# Side-chain replacements in a minibinder against a TopBP1 BRCT domain

The target is a BRCT domain of DNA topoisomerase 2-binding protein 1-A (TopBP1) from Xenopus laevis. Its binding site is mostly helical, a nonpolar surface bordered by polar and charged side chains.

Target sequence: EGSTPLRECVLSVSQFMGAERDSLVYLAGLLGAKVQEFFVRKANPKKGMFASTHLVLKDAEGSKYEAAKKWNLPAVTMNWLLQCARTGRKADEDSYLV

Starting binder, 83 residues: SKEKEEGERAYRKLRDAVELGKKDPKKYRKKFNKDKGQDYTPEVAATIFKIQISVLKKIPKGASKKTITQMLISALRELLEKL

The predicted pose of the binder on its target:
Amino acid sequence: EGSTPLRECVLSVSQFMGAERDSLVYLAGLLGAKVQEFFVRKANPKKGMFASTHLVLKDAEGSKYEAAKKWNLPAVTMNWLLQCARTGRKADEDSYLV
Amino acid sequence: SKEKEEGERAYRKLRDAVELGKKDPKKYRKKFNKDKGQDYTPEVAATIFKIQISVLKKIPKGASKKTITQMLISALRELLEKL
Repeated sequence: EGSTPLRECVLSVSQFMGAERDSLVYLAGLLGAKVQEFFVRKANPKKGMFASTHLVLKDAEGSKYEAAKKWNLPAVTMNWLLQCARTGRKADEDSYLV
Repeated sequence: SKEKEEGERAYRKLRDAVELGKKDPKKYRKKFNKDKGQDYTPEVAATIFKIQISVLKKIPKGASKKTITQMLISALRELLEKL
């Protein structure tokens, strides 16, 4: 709640390109999230990587999606981020699974 | 107060970013990318710049950091809904 509802979230954004991808990344940052390129199960402090909490993607396919299933991490559509922005609160991931 | 100081700092940061973008778009993009830890494209940096200009014009006097952030979030969400 408040201005940084996603302050404890580490997102990987996949399957988006161009203006759409970069706008989603900027929005996520405004909501307090960390956005990192790699989708990783465990933090790697030497490389400055945090353990991922969410995968944001369009379609239920691809190696990152398979990893999210294996690791029981939510793979959500962009509408999850849009709802977080709309309410100022972290939305229920289960309503936005790919 | 702390909220007033944060709001004033947030306003000045946005104003300074817009002024930089008007004077030197390349330097604006480089600084923006560095500050956000991302490699935004020139097209998206220009789009974000337009959002920042629009928000700066609408900020009410004395706005808090929370208010300024919410204005940016709202503008960006509206953009994304049109894509």

One target helix supplies A19, E20, D22, S23, L24, V25, Y26, L27 and L30, and another adds M78, L82, A85 and R86. The starting binder lays its helix 4 across both, while its helices 2 and 3 and the loop between them gather around target D22, V25 and Y26.

All structures and changes in binding described here come from computer prediction, and none from laboratory measurement. Each step makes one replacement in the current lead, the best binder up to that point, and is judged against it.

## Step 1: R77V

Replacing R77 with valine in binder helix 4 is predicted to be helpful. The arginine lies against target A85 and R86, bringing positive charges together, whereas valine rests on target L82. The benefit plausibly comes from trading that repulsion for a compact nonpolar contact. R77V is carried forward.

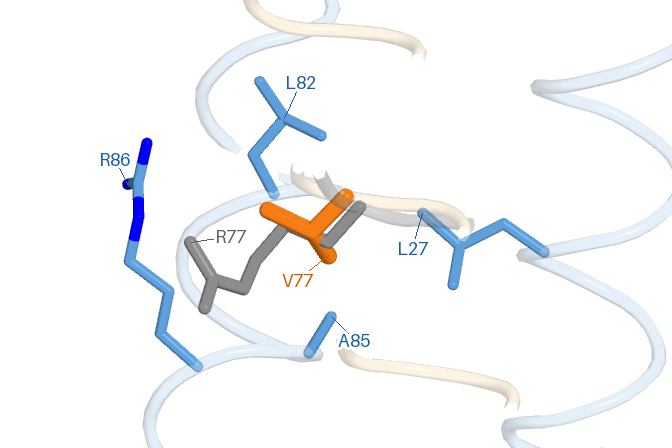
R77V is shown with the old side chain in gray, the new one in orange, and target L27, L82, A85 and R86 in blue. Only one of the repeated predictions is pictured each time, with dashes for its possible hydrogen bonds; the text counts only contacts that most of the models share.

## Step 2: I48Y

I48Y, in binder helix 3, is predicted to be harmful. Both side chains meet target Y26, but with tyrosine, binder Q38 loses target V25 and binder I73 loses target L27. The rigid ring may need room that its neighbors can give only by loosening their own contacts. I48 stays.

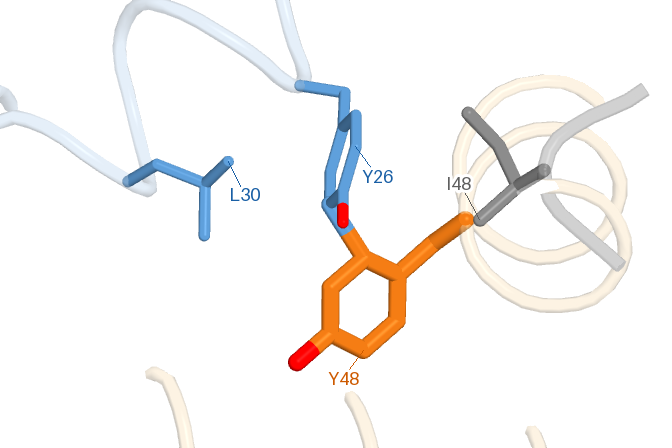
I48Y is shown beside target Y26 and L30.

## Step 3: I48M

Methionine at the same position is predicted to be harmless, with no real gain. Like isoleucine, it leans against target Y26, which suggests that a flexible nonpolar chain fits here more easily than a ring. The current lead keeps I48.

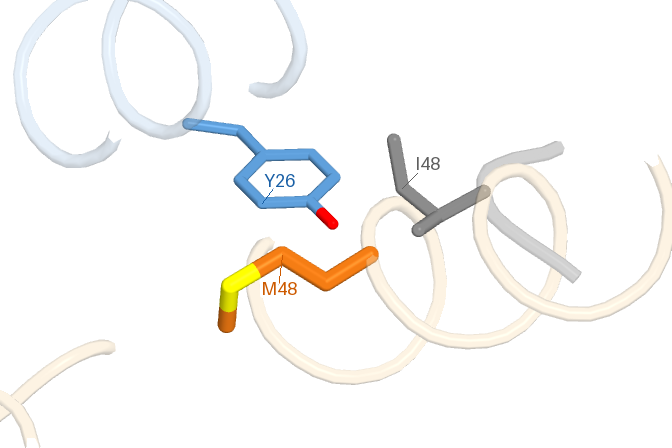
I48M appears next to target Y26.

## Step 4: L80K

The prediction for L80K, in binder helix 4, is that it is very harmful. Leucine nestles among target S23, L24, L27, M78 and L82, where the target helices meet. With lysine, the binder cannot be placed reliably, so its contacts are unknown. The likely cause is the cost of burying a charge in a largely nonpolar hollow, and L80 is retained.

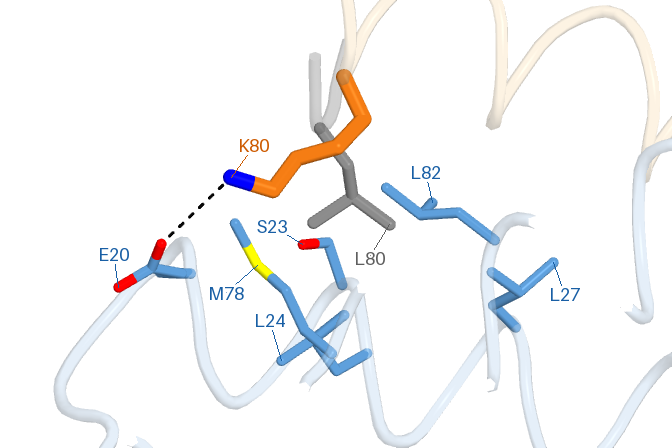
L80K is drawn among target E20, S23, L24, L27, M78 and L82.

## Step 5: Q70N

Shortening Q70 to asparagine in binder helix 4 is predicted to be harmless. Glutamine only grazes target A85, and asparagine has no lasting contact with the target. There seems to be little to lose at this edge of the interface, and the current lead is unchanged.

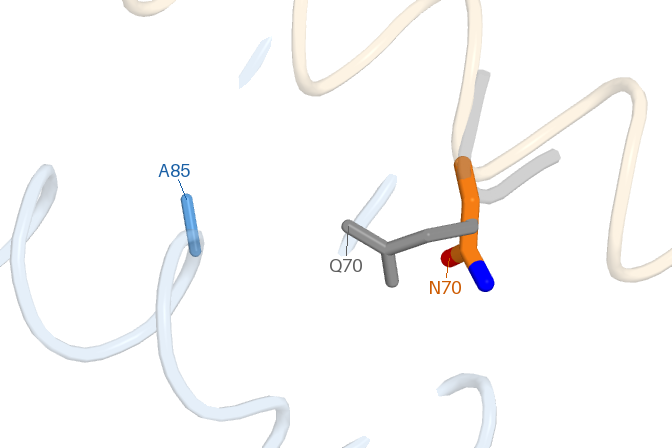
Q70N is shown near target A85.

## Step 6: L80V

L80V is also predicted to be harmless. Valine keeps target S23 and L82 but falls short of L24, L27 and M78, while binder V77 picks up target L27. A smaller nonpolar residue appears adequate, perhaps because its neighbor covers some of the vacated surface. It offers no advantage, so L80 stays.

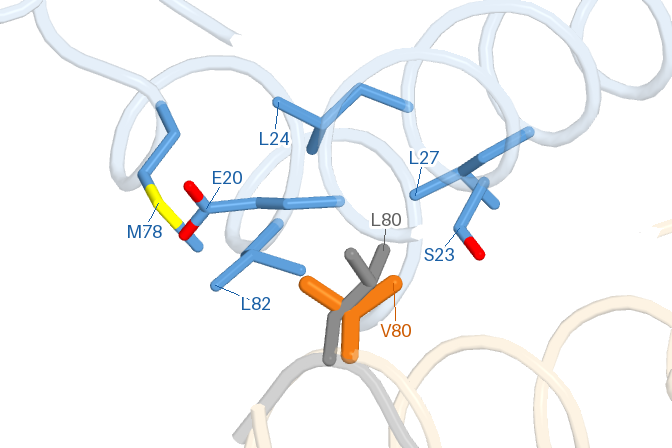
L80V appears with target S23, L24, L27, M78 and L82.

## Step 7: L80P

Proline in place of binder L80 is predicted to be severely harmful. No dependable arrangement of the complex emerges to compare with leucine's seat between the target helices. Proline lacks the backbone NH needed for helical hydrogen bonding, so it may distort the end of binder helix 4. The replacement is dropped.

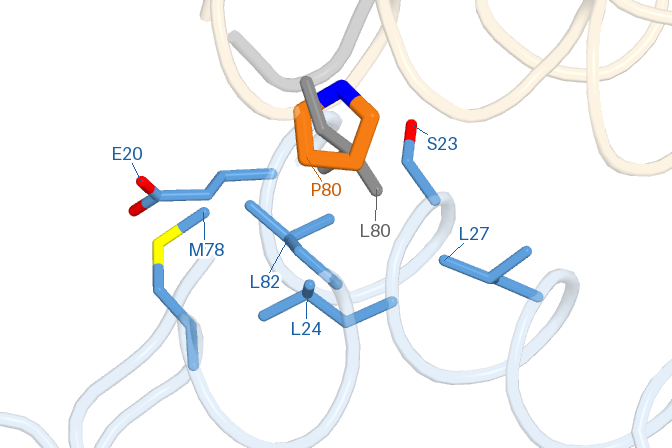
L80P is shown against target S23, L24, L27, M78 and L82.

## Step 8: V77W

Enlarging binder V77 to tryptophan is predicted to be very harmful. Valine fits against target L82, whereas the tryptophan variant has no well-defined position on the target. The broad, stiff ring probably cannot adapt to this space as the long but flexible starting arginine can. V77 remains.

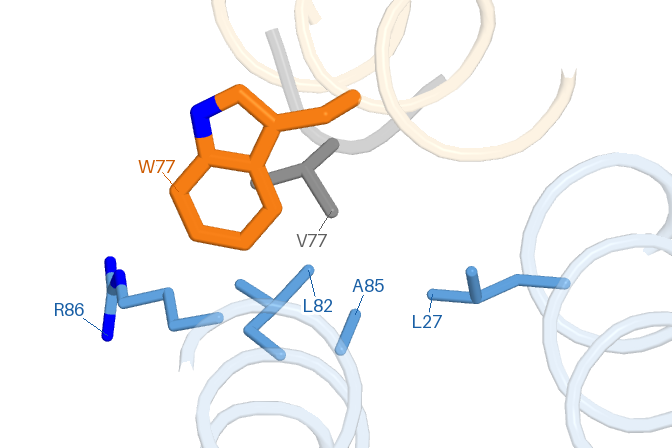
V77W is drawn with target L27, L82, A85 and R86.

## Step 9: L80Q

L80Q is predicted to be harmful. Glutamine forms a hydrogen bond to target S23 and still touches L24 and L82, but gives up leucine's contacts with L27 and M78. Binder V77 also loses target L82, although binder L72 gains target L30. The hydrogen bond apparently does not repay the lost nonpolar packing, and the current lead keeps leucine.

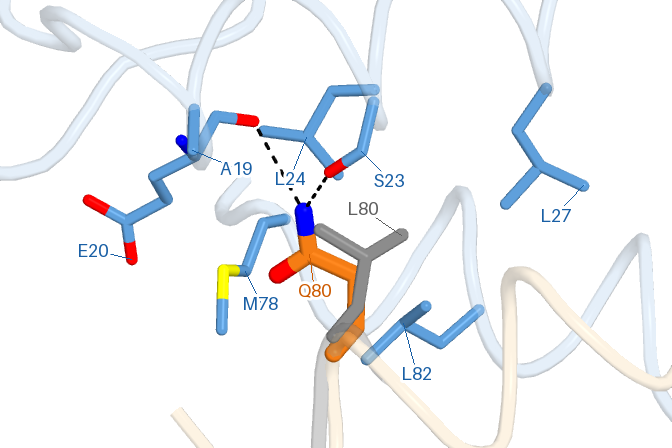
L80Q is shown with nearby target residues including S23, L24, L27, M78 and L82.

## Step 10: L79Q

One position earlier in binder helix 4, L79Q is predicted to be harmless. Leucine's faint contact with target S23 becomes a hydrogen bond. Binder T47 and L72 gain target A19 and L30, respectively, while binder K36, Q38 and Y40 lose target Y26, V25 and D22. The gains and losses seem to cancel, and the replacement is not kept.

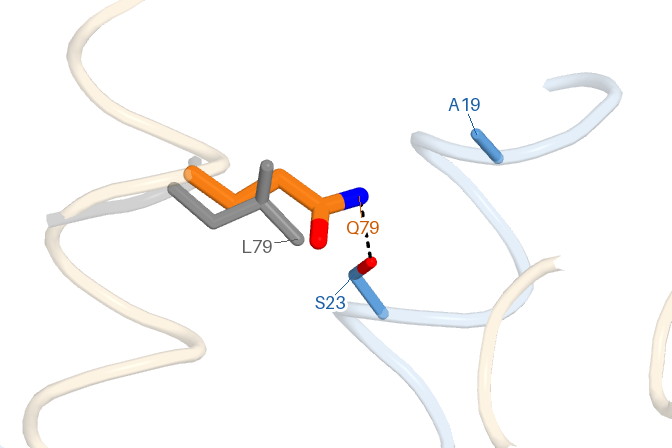
L79Q appears beside target A19 and S23.

## Step 11: V77Q

Glutamine at binder position 77 is predicted to be highly harmful. Where valine sits against target L82, the new variant gives no trustworthy placement to inspect. Glutamine is uncharged too, so removing the starting arginine's charge is unlikely to explain all of valine's benefit. Its compact, nonpolar shape probably matters as well, and V77 stays.

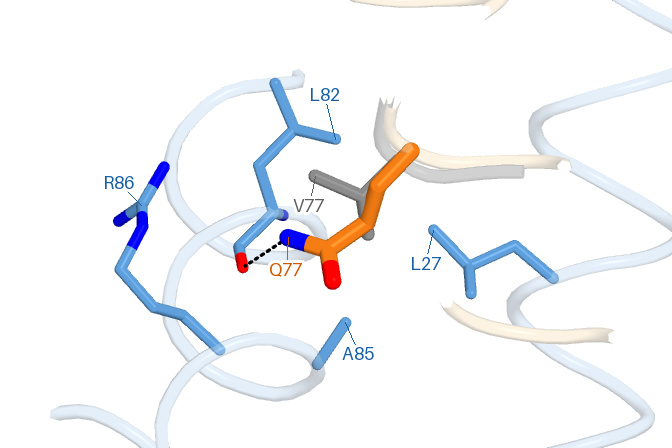
V77Q is shown facing target L27, L82, A85 and R86.

## Step 12: Q70M

Exchanging binder Q70 for methionine is predicted to be harmless. Methionine brushes target A85 just as glutamine does. Together with Q70N, this suggests that the position contributes little, whether polar or nonpolar. The current lead keeps Q70.

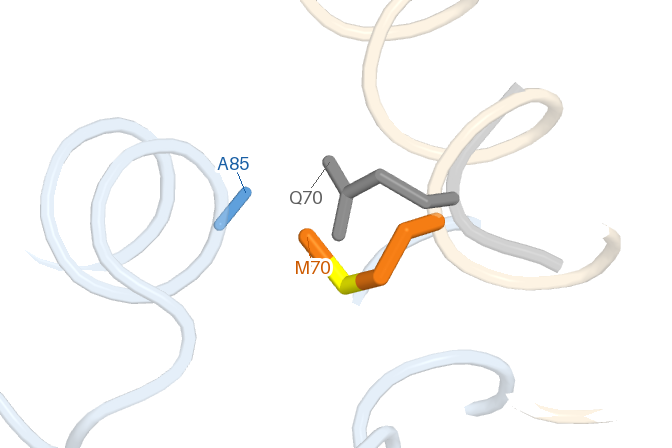
Q70M is drawn near target A85.

## Step 13: L79Y

L79Y is predicted to be very helpful. Leucine hardly reaches target S23, but tyrosine lies against both A19 and S23. Binder helix 3 also engages more fully, with T47 reaching target A19 and I48 reaching target D22 and S23, although binder K36 and Q38 lose target Y26 and V25. The ring may fill a gap and help seat helix 3 on this end of the target helix. Y79 joins V77 in the current lead.

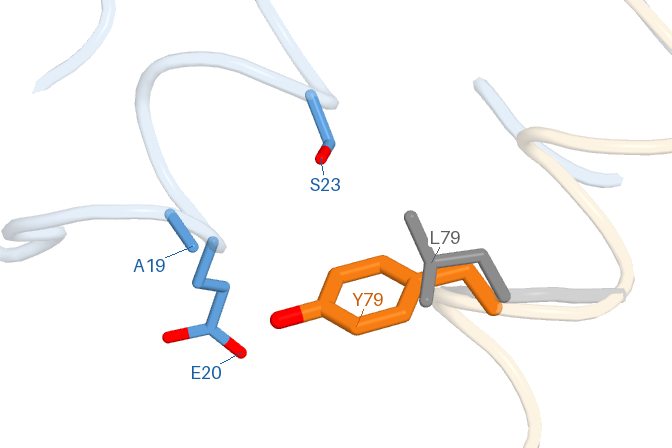
L79Y is shown with target A19, E20 and S23.

## Step 14: R29A

In binder helix 2, R29A is predicted to be harmful. Neither residue has a persistent contact with the target, and the only loss elsewhere is between binder V44 and target G18. The contacts do not explain the result well, though an effect through charge or the binder's own fold is possible. R29 is retained.

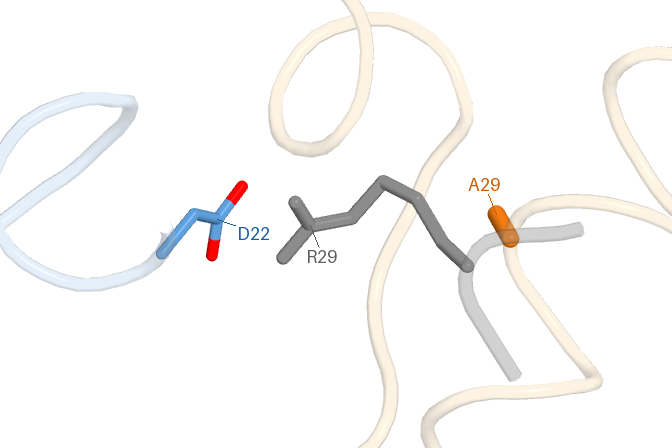
R29A appears with target D22.

## Step 15: L14F

Replacing L14 with phenylalanine in binder helix 1 is predicted to be strongly harmful. Leucine just skims target Y26, and phenylalanine holds no target contact. Binder V44 loses target G18 and binder I48 loses target D22 and S23, while binder K36 and Q38 regain target Y26 and V25. This partly reverses the changes seen with L79Y, perhaps because the larger ring alters how the binder's helices fit together. L14 stays.

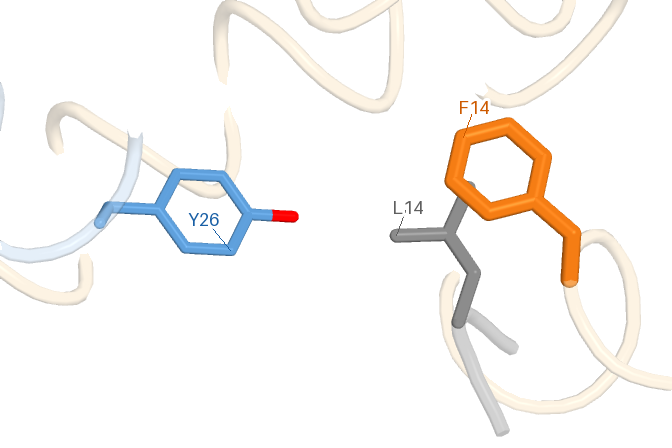
L14F is shown near target Y26.

## Step 16: Y79W

Tryptophan in place of binder Y79 is predicted to be very harmful. It meets the same target residues, A19 and S23, but binder T47 loses target A19 and binder I48 loses target D22. The bulkier ring may hold helix 3 away from the surface, so an aromatic side chain alone does not seem sufficient. The current lead keeps tyrosine.

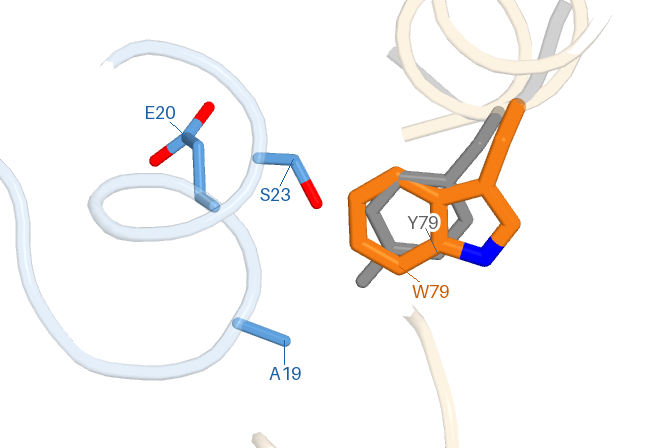
Y79W is drawn beside target A19, E20 and S23.

## Step 17: Q52I

Q52I, in binder helix 3, is predicted to be severely harmful. Glutamine both rests against target Y26 and hydrogen bonds to it, while isoleucine does neither. Binder V44, I48 and T69 also lose target G18, S23 and L30, respectively. The polar link to target Y26 may help align the wider interface, and Q52 remains.

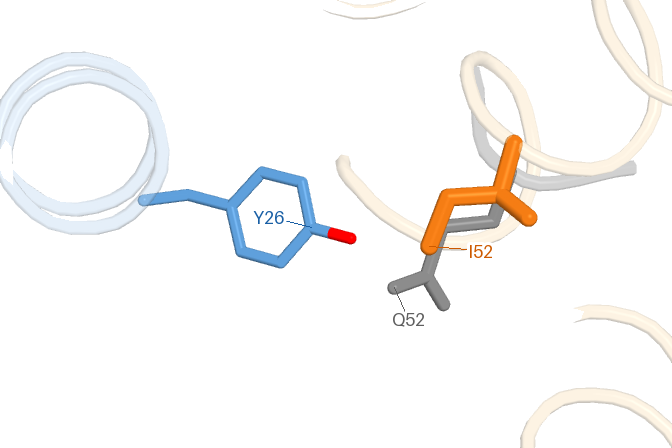
Q52I is shown next to target Y26.

## Step 18: Q52M

Methionine at binder position 52 is predicted to be harmful, though less so than isoleucine. It keeps a slight contact with target Y26 but loses the hydrogen bond, and the binder shifts. Binder K36 gains target Y26, and binder Q38 and Y40 gain target V25, while binder V44, T47 and I48 lose target G18, A19 and D22. A chain of similar length seems to be only a partial substitute for glutamine with its amide. Q52 is kept.

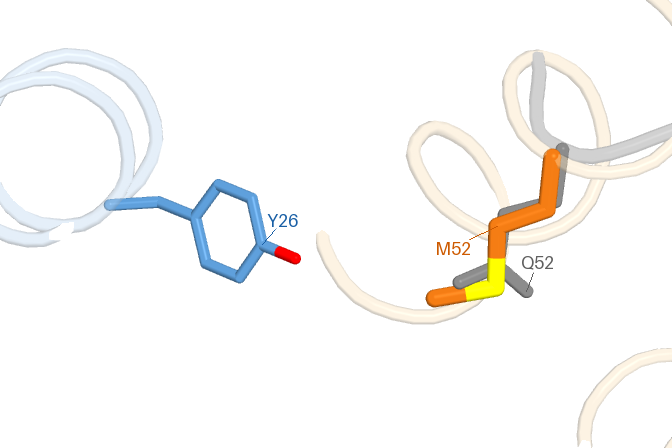
Q52M appears beside target Y26, with the old binder superimposed on the new pose.

## Step 19: V44G

Removing the side chain of V44 in binder helix 3, by replacing it with glycine, is predicted to be very helpful. Valine sits against target G18, whereas glycine only lightly meets target A19 and D22. In the preceding binder loop, Q38 and Y40 regain target V25, and Q38 hydrogen bonds to the backbone of target V35. Binder I48 loses target S23, and binder L72 loses target L30.

Glycine usually costs a helix some stability, but here the lost bulk may let the loop settle closer to the target. V44G is carried forward.

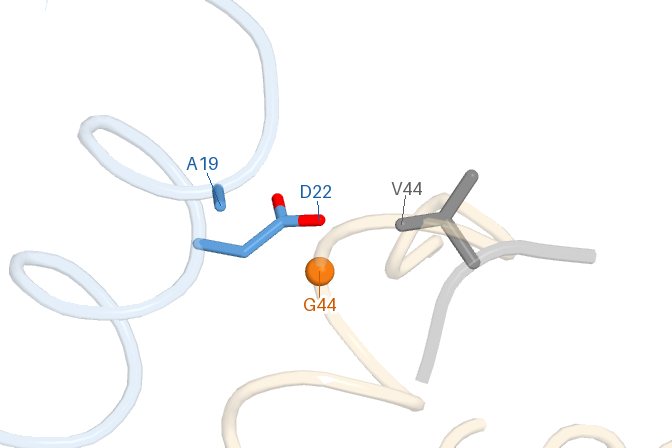
V44G is shown with target A19 and D22, with the old binder superimposed on the new pose.

## The design with V44G, R77V and L79Y

The best design overall carries V44G, R77V and L79Y. It is predicted to be far better than the starting binder, and its interface is modelled with confidence.

Final sequence: SKEKEEGERAYRKLRDAVELGKKDPKKYRKKFNKDKGQDYTPEGAATIFKIQISVLKKIPKGASKKTITQMLISALVEYLEKL

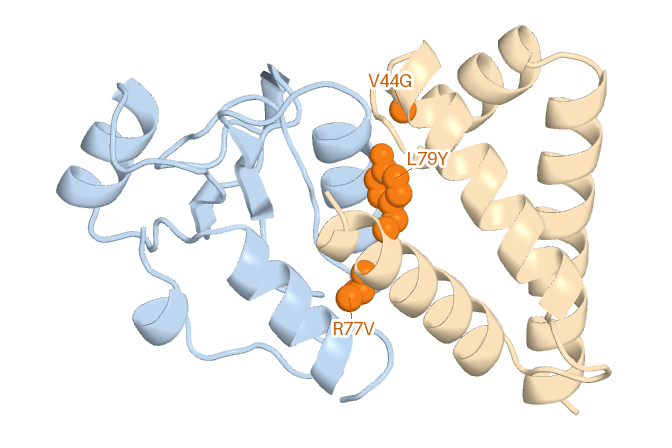
The whole final complex is shown with the target in pale blue, the binder in pale orange, and the side chains that differ from the start as orange spheres.

## What this target wants from a binder

The predictions favor a nonpolar face on binder helix 4. In the final model, binder I73 covers target L27, L30, L31 and A85, binder L76 meets target S23, Y26 and L27, and binder V77 and L80 share target L82. Position 77 does best with compact valine and poorly with tryptophan or glutamine. Position 80 accepts leucine or valine, but glutamine is disfavored, and lysine and proline strongly so. At the rim, target R86 pairs with binder E81, an untested salt bridge that suggests negative charge suits this spot.

Around target Y26, the predictions favor isoleucine or methionine over tyrosine at binder position 48, and a hydrogen-bonding glutamine over either aliphatic residue at 52. Binder F32 and Y40 add aromatic contacts there, though neither is varied.

Near target A19, D22 and S23, size appears decisive. The models prefer tyrosine to leucine, glutamine or tryptophan at binder position 79, and glycine to valine at 44. With that pair in place, the binder loop hydrogen bonds to target V35 through Q38 and to target D22 through T41.

Binder position 70 tolerates both replacements tried, but sparse target contact does not make a position free to change. The predictions favor keeping binder L14 and R29, and avoiding added bulk that appears to draw helix 3 away from the target.